# Edits to a nanobody against an *Acinetobacter* ABC transporter substrate-binding protein

The target is an ABC transporter substrate-binding protein from the *Acinetobacter calcoaceticus/baumannii* complex.

Target sequence: AWESAICVNKVELEKRKLPIPKTWEVLTNPNYKNLIVMPNPASSGTGYLDVTAWMQIWGEKQAWDYMQALDQNISQYPHSGSKPCKRAAQGEIPIGISFGYPA

Starting nanobody, numbered sequentially along the chain: EVQLVESGGGLVQPGGSLRLSCTTSTSLSSIDVLGWYRQAPGKQRELVASIKNDGTTNYADSMKGRFTISRDNARNTVFLEMNNLTTEDTAVYYCNAILQRGPLTLSFYWGQGTQVTVSS

Predicted structure:
Amino acid sequence: AWESAICVNKVELEKRKLPIPKTWEVLTNPNYKNLIVMPNPASSGTGYLDVTAWMQIWGEKQAWDYMQALDQNISQYPHSGSKPCKRAAQGEIPIGISFGYPA
Amino acid sequence: EVQLVESGGGLVQPGGSLRLSCTTSTSLSSIDVLGWYRQAPGKQRELVASIKNDGTTNYADSMKGRFTISRDNARNTVFLEMNNLTTEDTAVYYCNAILQRGPLTLSFYWGQGTQVTVSS
Repeated sequence: AWESAICVNKVELEKRKLPIPKTWEVLTNPNYKNLIVMPNPASSGTGYLDVTAWMQIWGEKQAWDYMQALDQNISQYPHSGSKPCKRAAQGEIPIGISFGYPA
Repeated sequence: EVQLVESGGGLVQPGGSLRLSCTTSTSLSSIDVLGWYRQAPGKQRELVASIKNDGTTNYADSMKGRFTISRDNARNTVFLEMNNLTTEDTAVYYCNAILQRGPLTLSFYWGQGTQVTVSS
């Protein structure tokens, strides 16, 4: 099994007076501009799988719209599925999206 | 833990039809979204169709009209009916299950795949 999860640094969000996200959908809120890191979908198999999962859940049109809005909030697209949550835990950014094997 | 087993693949001539089946180890109602993907040689795995518990379906634009996803809750089985097949439909077809484990966590399960070959 693979997992995709949102990792949150609550301290970093509190410093910025921002709410803790409770759904995937709220990550497109412009209040999170440049505060989210996710794996690069073009160069990372895990980033690509995140995109295909959104297409599976919402359909291609809604997934495309979500990705375009989310892109405005992404500060970096690292090539690793695990780096976004590591950066969030280290306090470099408040929100990471991860994808990988939870085993 | 969800196990998925695909069947129904094989060799078919262009213009032909196949019906793929995917049997799950758990009730279909406990799975949030079921889907079929395919992967042709040298290409990335791509979504073909998905179906939710409420019956809502989504299809990749290129498959719309030719492929139909459906489910049989009593048999824990999801189907992909493929019509008017062409050589470009040759691929390994994978069944997929998405479960929302929490508001911020999605789990994904894959079958081993079934080969579909469209050739004269």

All structures and binding outcomes described here are computed predictions, not measurements.

## CDR3 and the contacts around target Q56

Round 1 makes R101Q and Y109W in the binder's CDR3, where R101 grazes target E3 and Y109 rests against target A1. As a result of these edits, predicted affinity holds at about the level of the parent, the best design so far, and neither is kept. W109 preserves the A1 contact, Q101 has no steady partner, and binder S107 loses its hydrogen bond to target E3. Either aromatic ring seems adequate at 109.

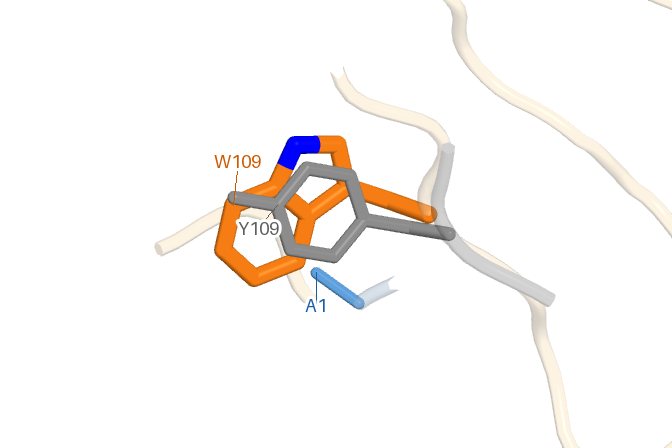
Y109W beside target A1, with the old side chain in gray, the new one in orange and target residues in blue. These views use one predicted model apiece and draw its polar contacts as dashes; the text goes by what most predictions agree on, which may be fewer bonds.

Round 2 combines L34F, N96E and I98V. L34 lies at the margin of target Q56, N96 hydrogen-bonds to it, and I98 packs against target A53, Q56 and I57. What this variant does to predicted binding is reduce it sharply, and it is discarded. No reliable bound structure emerges. A buried charge at 96 or thinner packing at 98 could be responsible, as could the bulkier residue at 34.

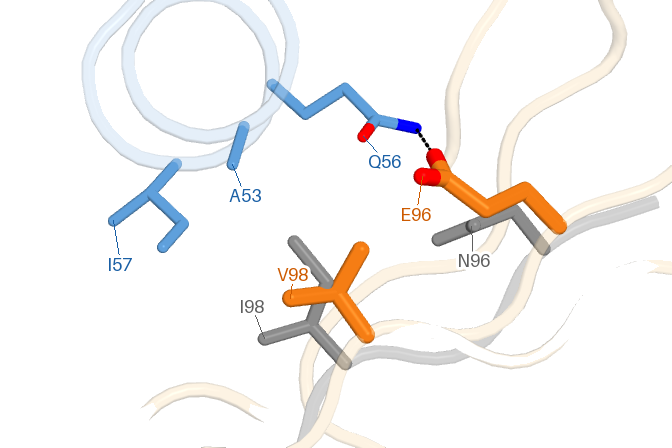
I98V and N96E with target A53, Q56 and I57.

Round 3 repeats L34F alongside G35V and I98L. Like L34, G35 only brushes target Q56, while I98 lies against the same target helix. Under these edits, predicted binding is far worse, and the parent stands. The complex cannot be modelled with confidence, though added bulk at 34 and 35 may disturb the nanobody's core or crowd the helix.

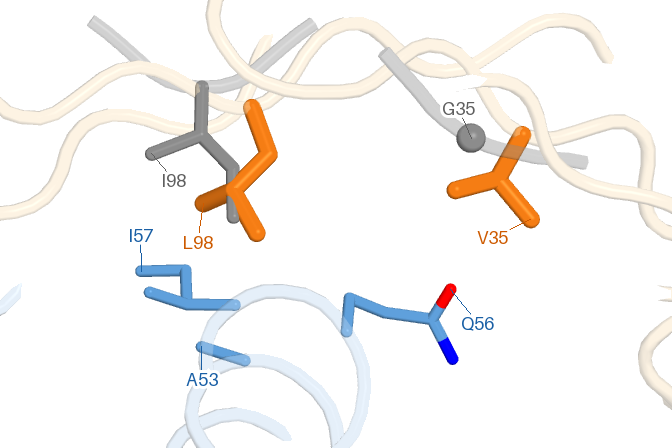
I98L and G35V with target A53, Q56 and I57.

Round 4 pairs S50D with F108M. S50, in CDR2, packs against target Q56 and hydrogen-bonds to its backbone. F108 pairs its backbone with target W2 and contacts target W2, E3, S4, A53 and F99. The double mutation compromises predicted affinity and is dropped. The binding mode is uncertain, but aspartate cannot donate a hydrogen bond as serine does, and methionine lacks a flat ring for packing.

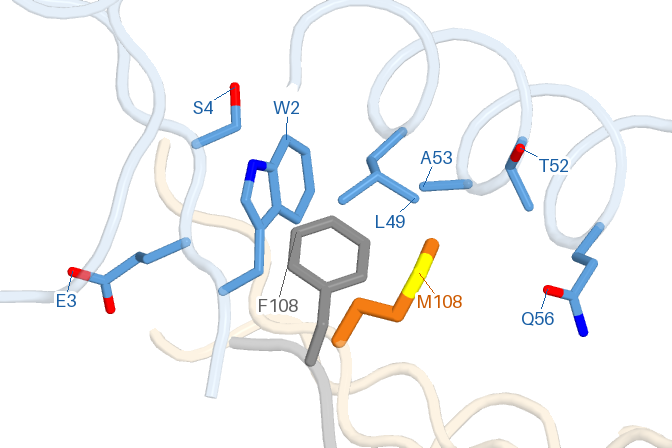
F108M among target W2, E3, S4, T52 and A53.

## CDR3 between the target's N-terminal strand and helix

Round 5 introduces R101H and L104F. R101 has only its glancing contact with target E3, whereas L104 pairs its backbone with target I6 and nestles against target I6, K22 and T23. After these edits, the binder is expected to show a large loss in affinity, so the parent remains. No dependable placement is found. Since position 101 accepts glutamine in round 1, the larger ring at 104 is the likelier cause.

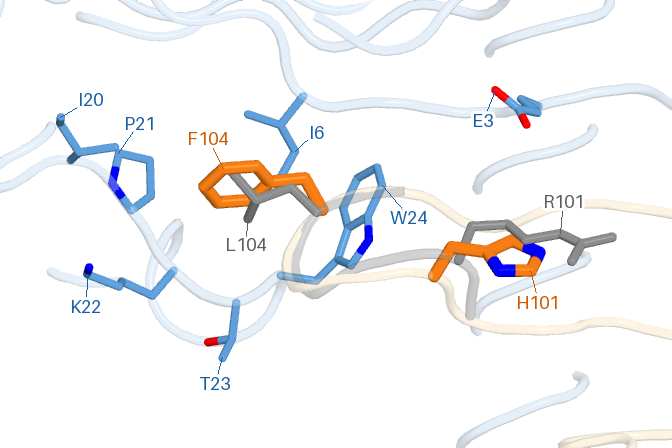
L104F and R101H with target E3, I6, K22 and T23.

Round 6 tests I98L and S107I, altering the packing against target A53, Q56 and I57 and removing the hydroxyl that bonds to target E3. As a result, predicted affinity is roughly unchanged, and the edits are not retained. L98 keeps Q56 and I57 but leaves A53, and I107 packs against E3. Binder V33 gains a backbone hydrogen bond to target Q56, while binder L104 loses its pairing with target I6. These shifts may offset one another, and I98L alone seems unlikely to explain round 3.

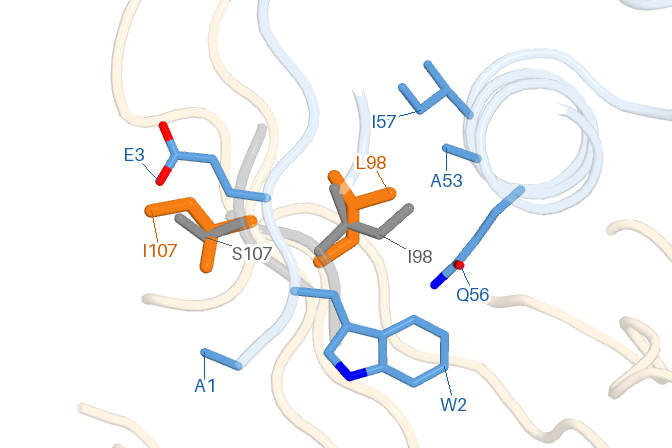
I98L and S107I with target E3, A53, Q56 and I57.

Round 7 combines N96Y, I98L and L106Y. N96 and I98 both meet target Q56, and L106 pairs its backbone with target S4 while touching target W24 and I57. What the variant does to modelled binding is weaken it greatly, and it is set aside. It yields no trustworthy complex. With I98L tolerated in round 6, suspicion falls on the tyrosines, either of which may be too large for its site.

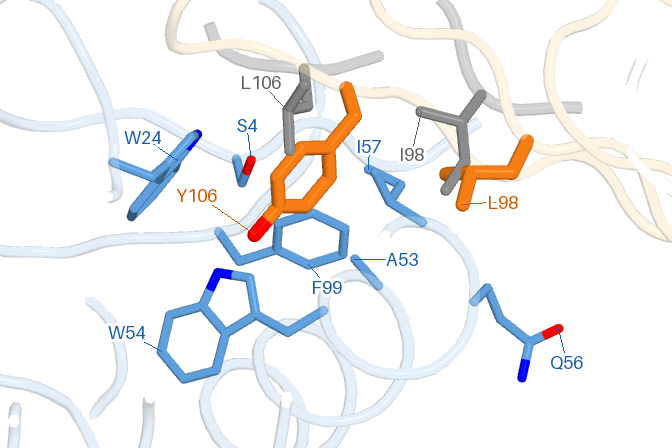
L106Y and I98L with target S4, W24, A53 and I57.

Round 8 makes N96Q and Y109G, lengthening the amide that bonds to target Q56 and removing the ring that covers target A1. Under this pair, predicted binding is much worse, and the parent is kept. No new contacts can be assigned reliably. The Q56 bond may need asparagine's exact reach, or glycine may loosen the base of CDR3.

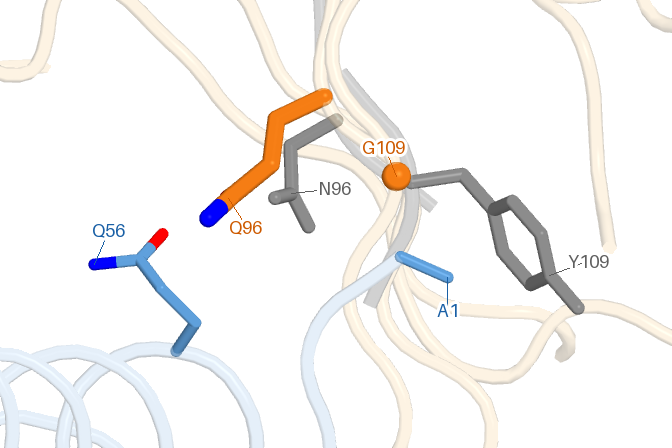
N96Q and Y109G with target Q56 and A1.

Round 9 brings together L34T, S50N and L106Y. L34 skims target Q56, S50 bonds to its backbone, and L106 lies against target W24 and I57. The triple mutation severely compromises predicted affinity and is rejected. The structure is again unresolved. L106Y recurs from round 7, but a polar residue at 34 or a larger one at 50 could also account for the loss.

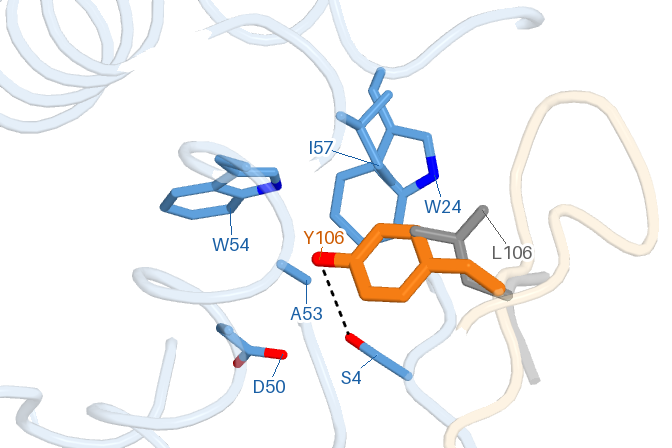
L106Y with target S4, W24, W54 and I57.

Round 10 makes Q100R and F108H. Q100 has no steady partner, while F108 sits among target W2, E3, S4, A53 and F99. After these edits, the binder shows a predicted gain in affinity and becomes the new parent. H108 keeps the backbone pairing with W2 and the packing on W2, E3 and F99, gives up A53, and hydrogen-bonds to S4. R100 lightly reaches target W24, E25 and I57, and binder V33 gains a backbone hydrogen bond to target Q56. A polar ring plausibly suits this partly polar site, and arginine complements E25, but their contributions cannot be separated.

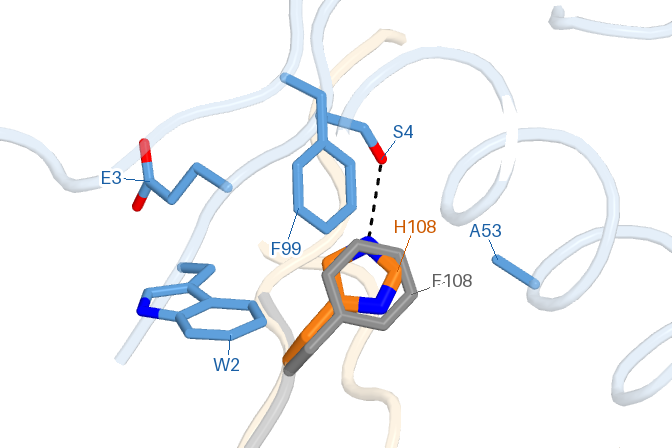
F108H among target W2, E3, S4, A53 and F99.

Round 11 applies L104P, T105V and the reversion H108F. L104 contacts target I6, K22 and T23, T105 touches target E3, and H108 bonds to target S4. As a result of the three edits, predicted affinity stays about level, and the parent is unchanged. P104 retains the I6 backbone pairing and its packing while adding target W24, and V105 still touches E3. F108 loses the S4 bond, but binder R100 forms a salt bridge with target E25, which may compensate. A compact residue appears to fit at 104.

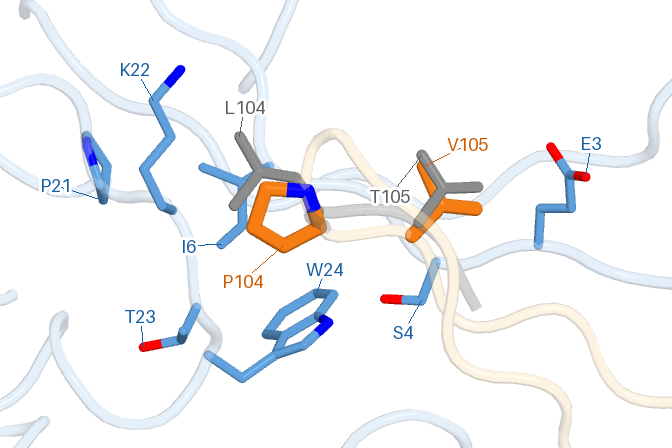
L104P and T105V with target E3, I6, K22, T23 and W24.

Round 12 introduces Y59R and L106R. Y59 makes no lasting target contact, and in this parent L106 pairs with the backbone of target S4 and packs against target W24. Under these edits, predicted binding is better, and both are carried forward. R106 keeps those contacts and reaches target I57, while R59 remains without a partner. Binder L104 gains a backbone hydrogen bond to target W24, and binder H108 packs against target S4. Arginine's long, flexible chain may lie along W24 more easily than a rigid tyrosine, although an indirect effect of R59 cannot be excluded.

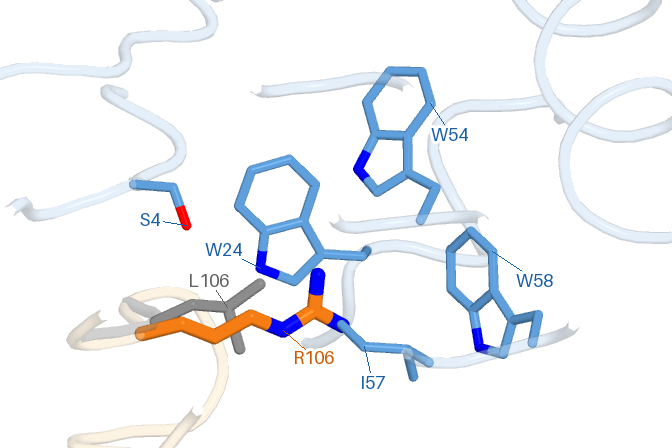
L106R with target S4, W24, W54 and I57.

Round 13 pairs L104Y with R106I, replacing the leucine against target I6, K22 and T23 and the arginine against target W24 and I57. What this variant does to predicted binding is reduce it drastically, so it is abandoned. No convincing complex is obtained. The result echoes the aromatic edit at 104 in round 5, though a shorter, branched residue at 106 may contribute.

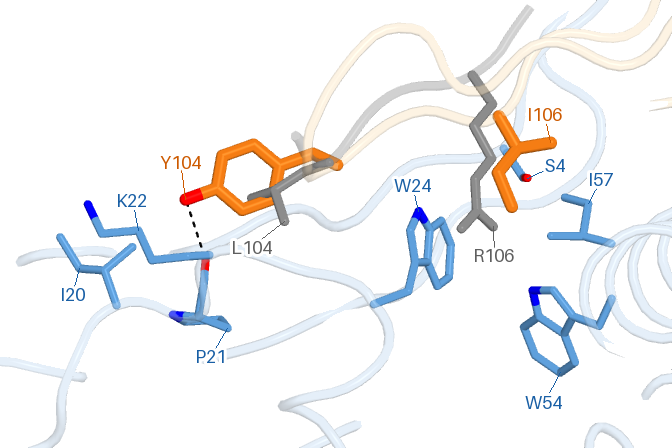
L104Y and R106I with target S4, K22, W24 and I57.

## CDR2 at the helix end and CDR3 along the strand

Round 14 makes S50G and N58V in CDR2, where S50 bonds to the backbone of target Q56 and N58 rests on target G59. The double mutation strongly compromises predicted affinity and is not adopted. The binder's position is uncertain, but both edits remove polar groups near the end of the target helix, where exposed backbone carbonyls generally favor hydrogen-bond donors.

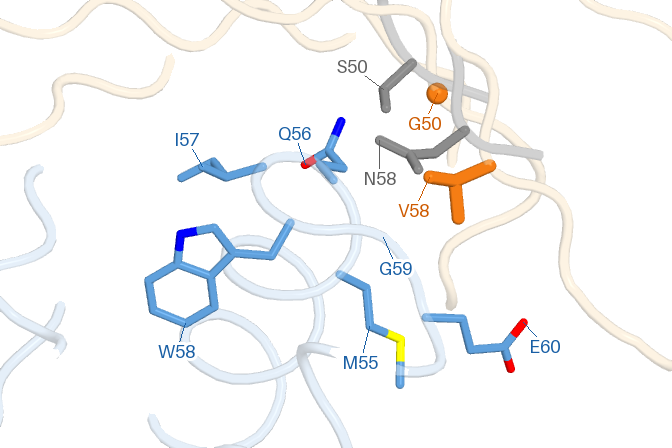
N58V and S50G beside target residues M55 to E60.

Round 15 combines L34I, T105R and Y109W. L34 grazes target Q56, T105 now packs against target A5, and Y109 covers target A1. After these edits, the binder shows a predicted gain in affinity and replaces the parent. R105 keeps A5 and forms a salt bridge with target E3, while I34 and W109 make the same contacts as their predecessors. Binder N96 adds a backbone hydrogen bond to target Q56, and binder L104 loses its bond to target W24. The new charge pair is the most evident explanation, although no variant isolates it.

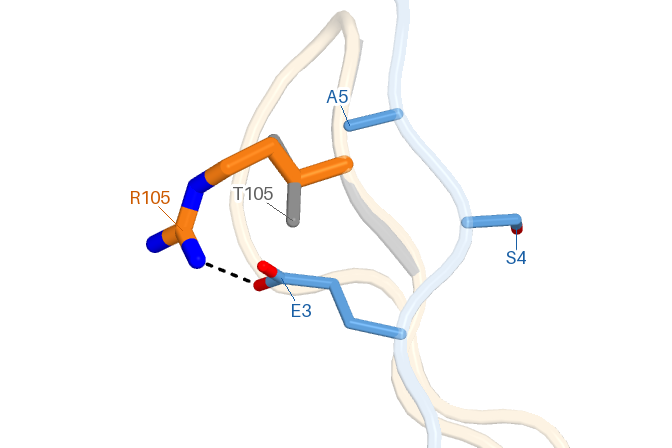
T105R with target E3, S4 and A5.

Round 16 makes S50R, K52E and L104F. S50 and K52 hydrogen-bond to the backbones of target Q56 and I57, respectively, and L104 packs against target I6, K22 and T23. As a result of these edits, predicted affinity decreases steeply, and the parent is retained. No credible binding mode is found. Glutamate cannot replace lysine as a donor, arginine may crowd position 50, and L104F repeats an edit from round 5.

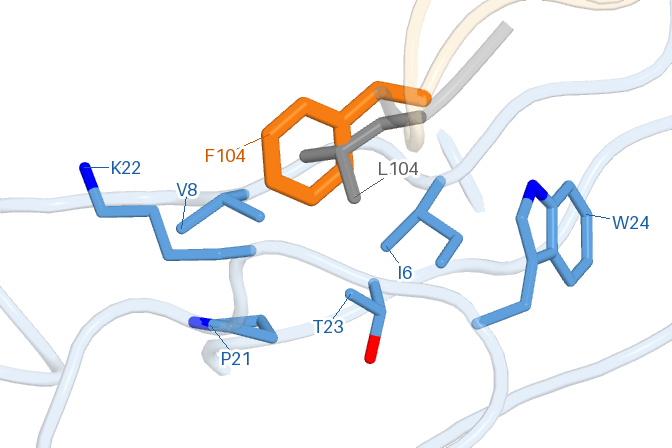
L104F, laid onto the parent's pose, with target I6, V8, K22, T23 and W24.

Round 17 tests I34M, L104W and R106K. I34 borders target Q56, L104 sits against target I6, K22 and T23, and R106 spans target W24 and I57. Under these edits, predicted binding is far worse, and none is kept. The complex is too uncertain to interpret. A large aromatic at 104 again accompanies a loss, suggesting limited room, though the other edits may share responsibility.

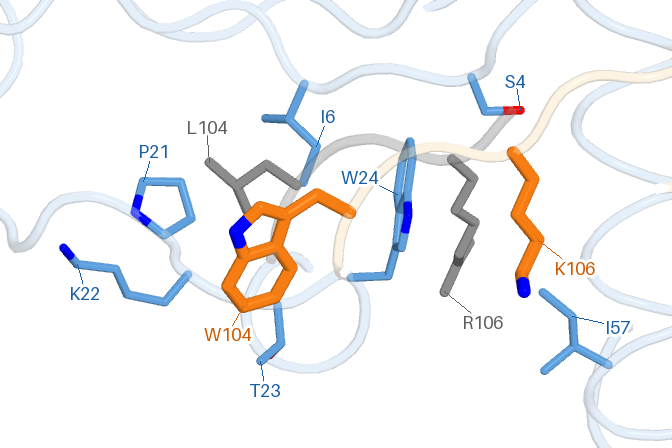
L104W and R106K with target S4, I6, K22, W24 and I57.

## What the target favors

The best design comes from round 15 and carries L34I, Y59R, Q100R, T105R, L106R, F108H and Y109W. It is predicted to bind far better than the starting nanobody, with a confidently modelled interface.

Final sequence: EVQLVESGGGLVQPGGSLRLSCTTSTSLSSIDVIGWYRQAPGKQRELVASIKNDGTTNRADSMKGRFTISRDNARNTVFLEMNNLTTEDTAVYYCNAILRRGPLRRSHWWGQGTQVTVSS

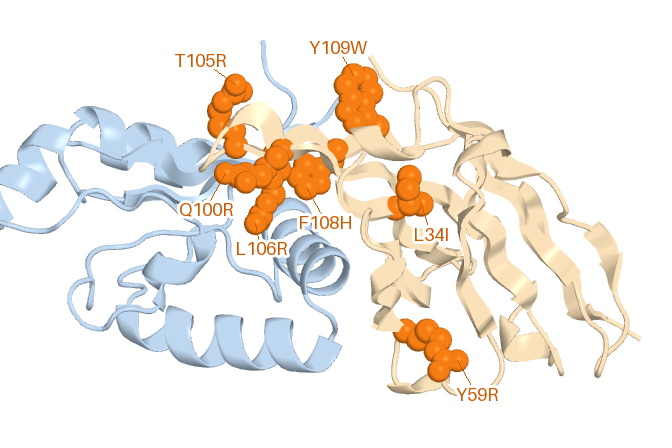
The final complex, with the target in pale blue, the binder in pale orange and side chains that differ from the start as orange spheres.

The predictions favor a binder that holds two surfaces. Along the target's N-terminal strand, binder positions 104, 106 and 108 pair their backbones with target I6, S4 and W2. The preferred side chains are compact at 104 (leucine or proline), arginine at 105 for target E3, arginine at 106 against target W24 and I57, histidine or phenylalanine at 108, and an aromatic at 109. Arginine at 100, near target E25, also belongs to a favored combination.

At the helix bearing target Q56, the predictions favor keeping the hydrogen bonds of binder S50, K52 and N96, with isoleucine or leucine at 98 and at 34. Binder V33, Y37, Q44, R45 and L47 also contact this helix but are never varied.

The predictions disfavor large aromatics at 104, tyrosine at 106, and every replacement tried at 50 or 96. Because each of these is tested alongside other edits, the advice rests on recurring patterns rather than isolated effects.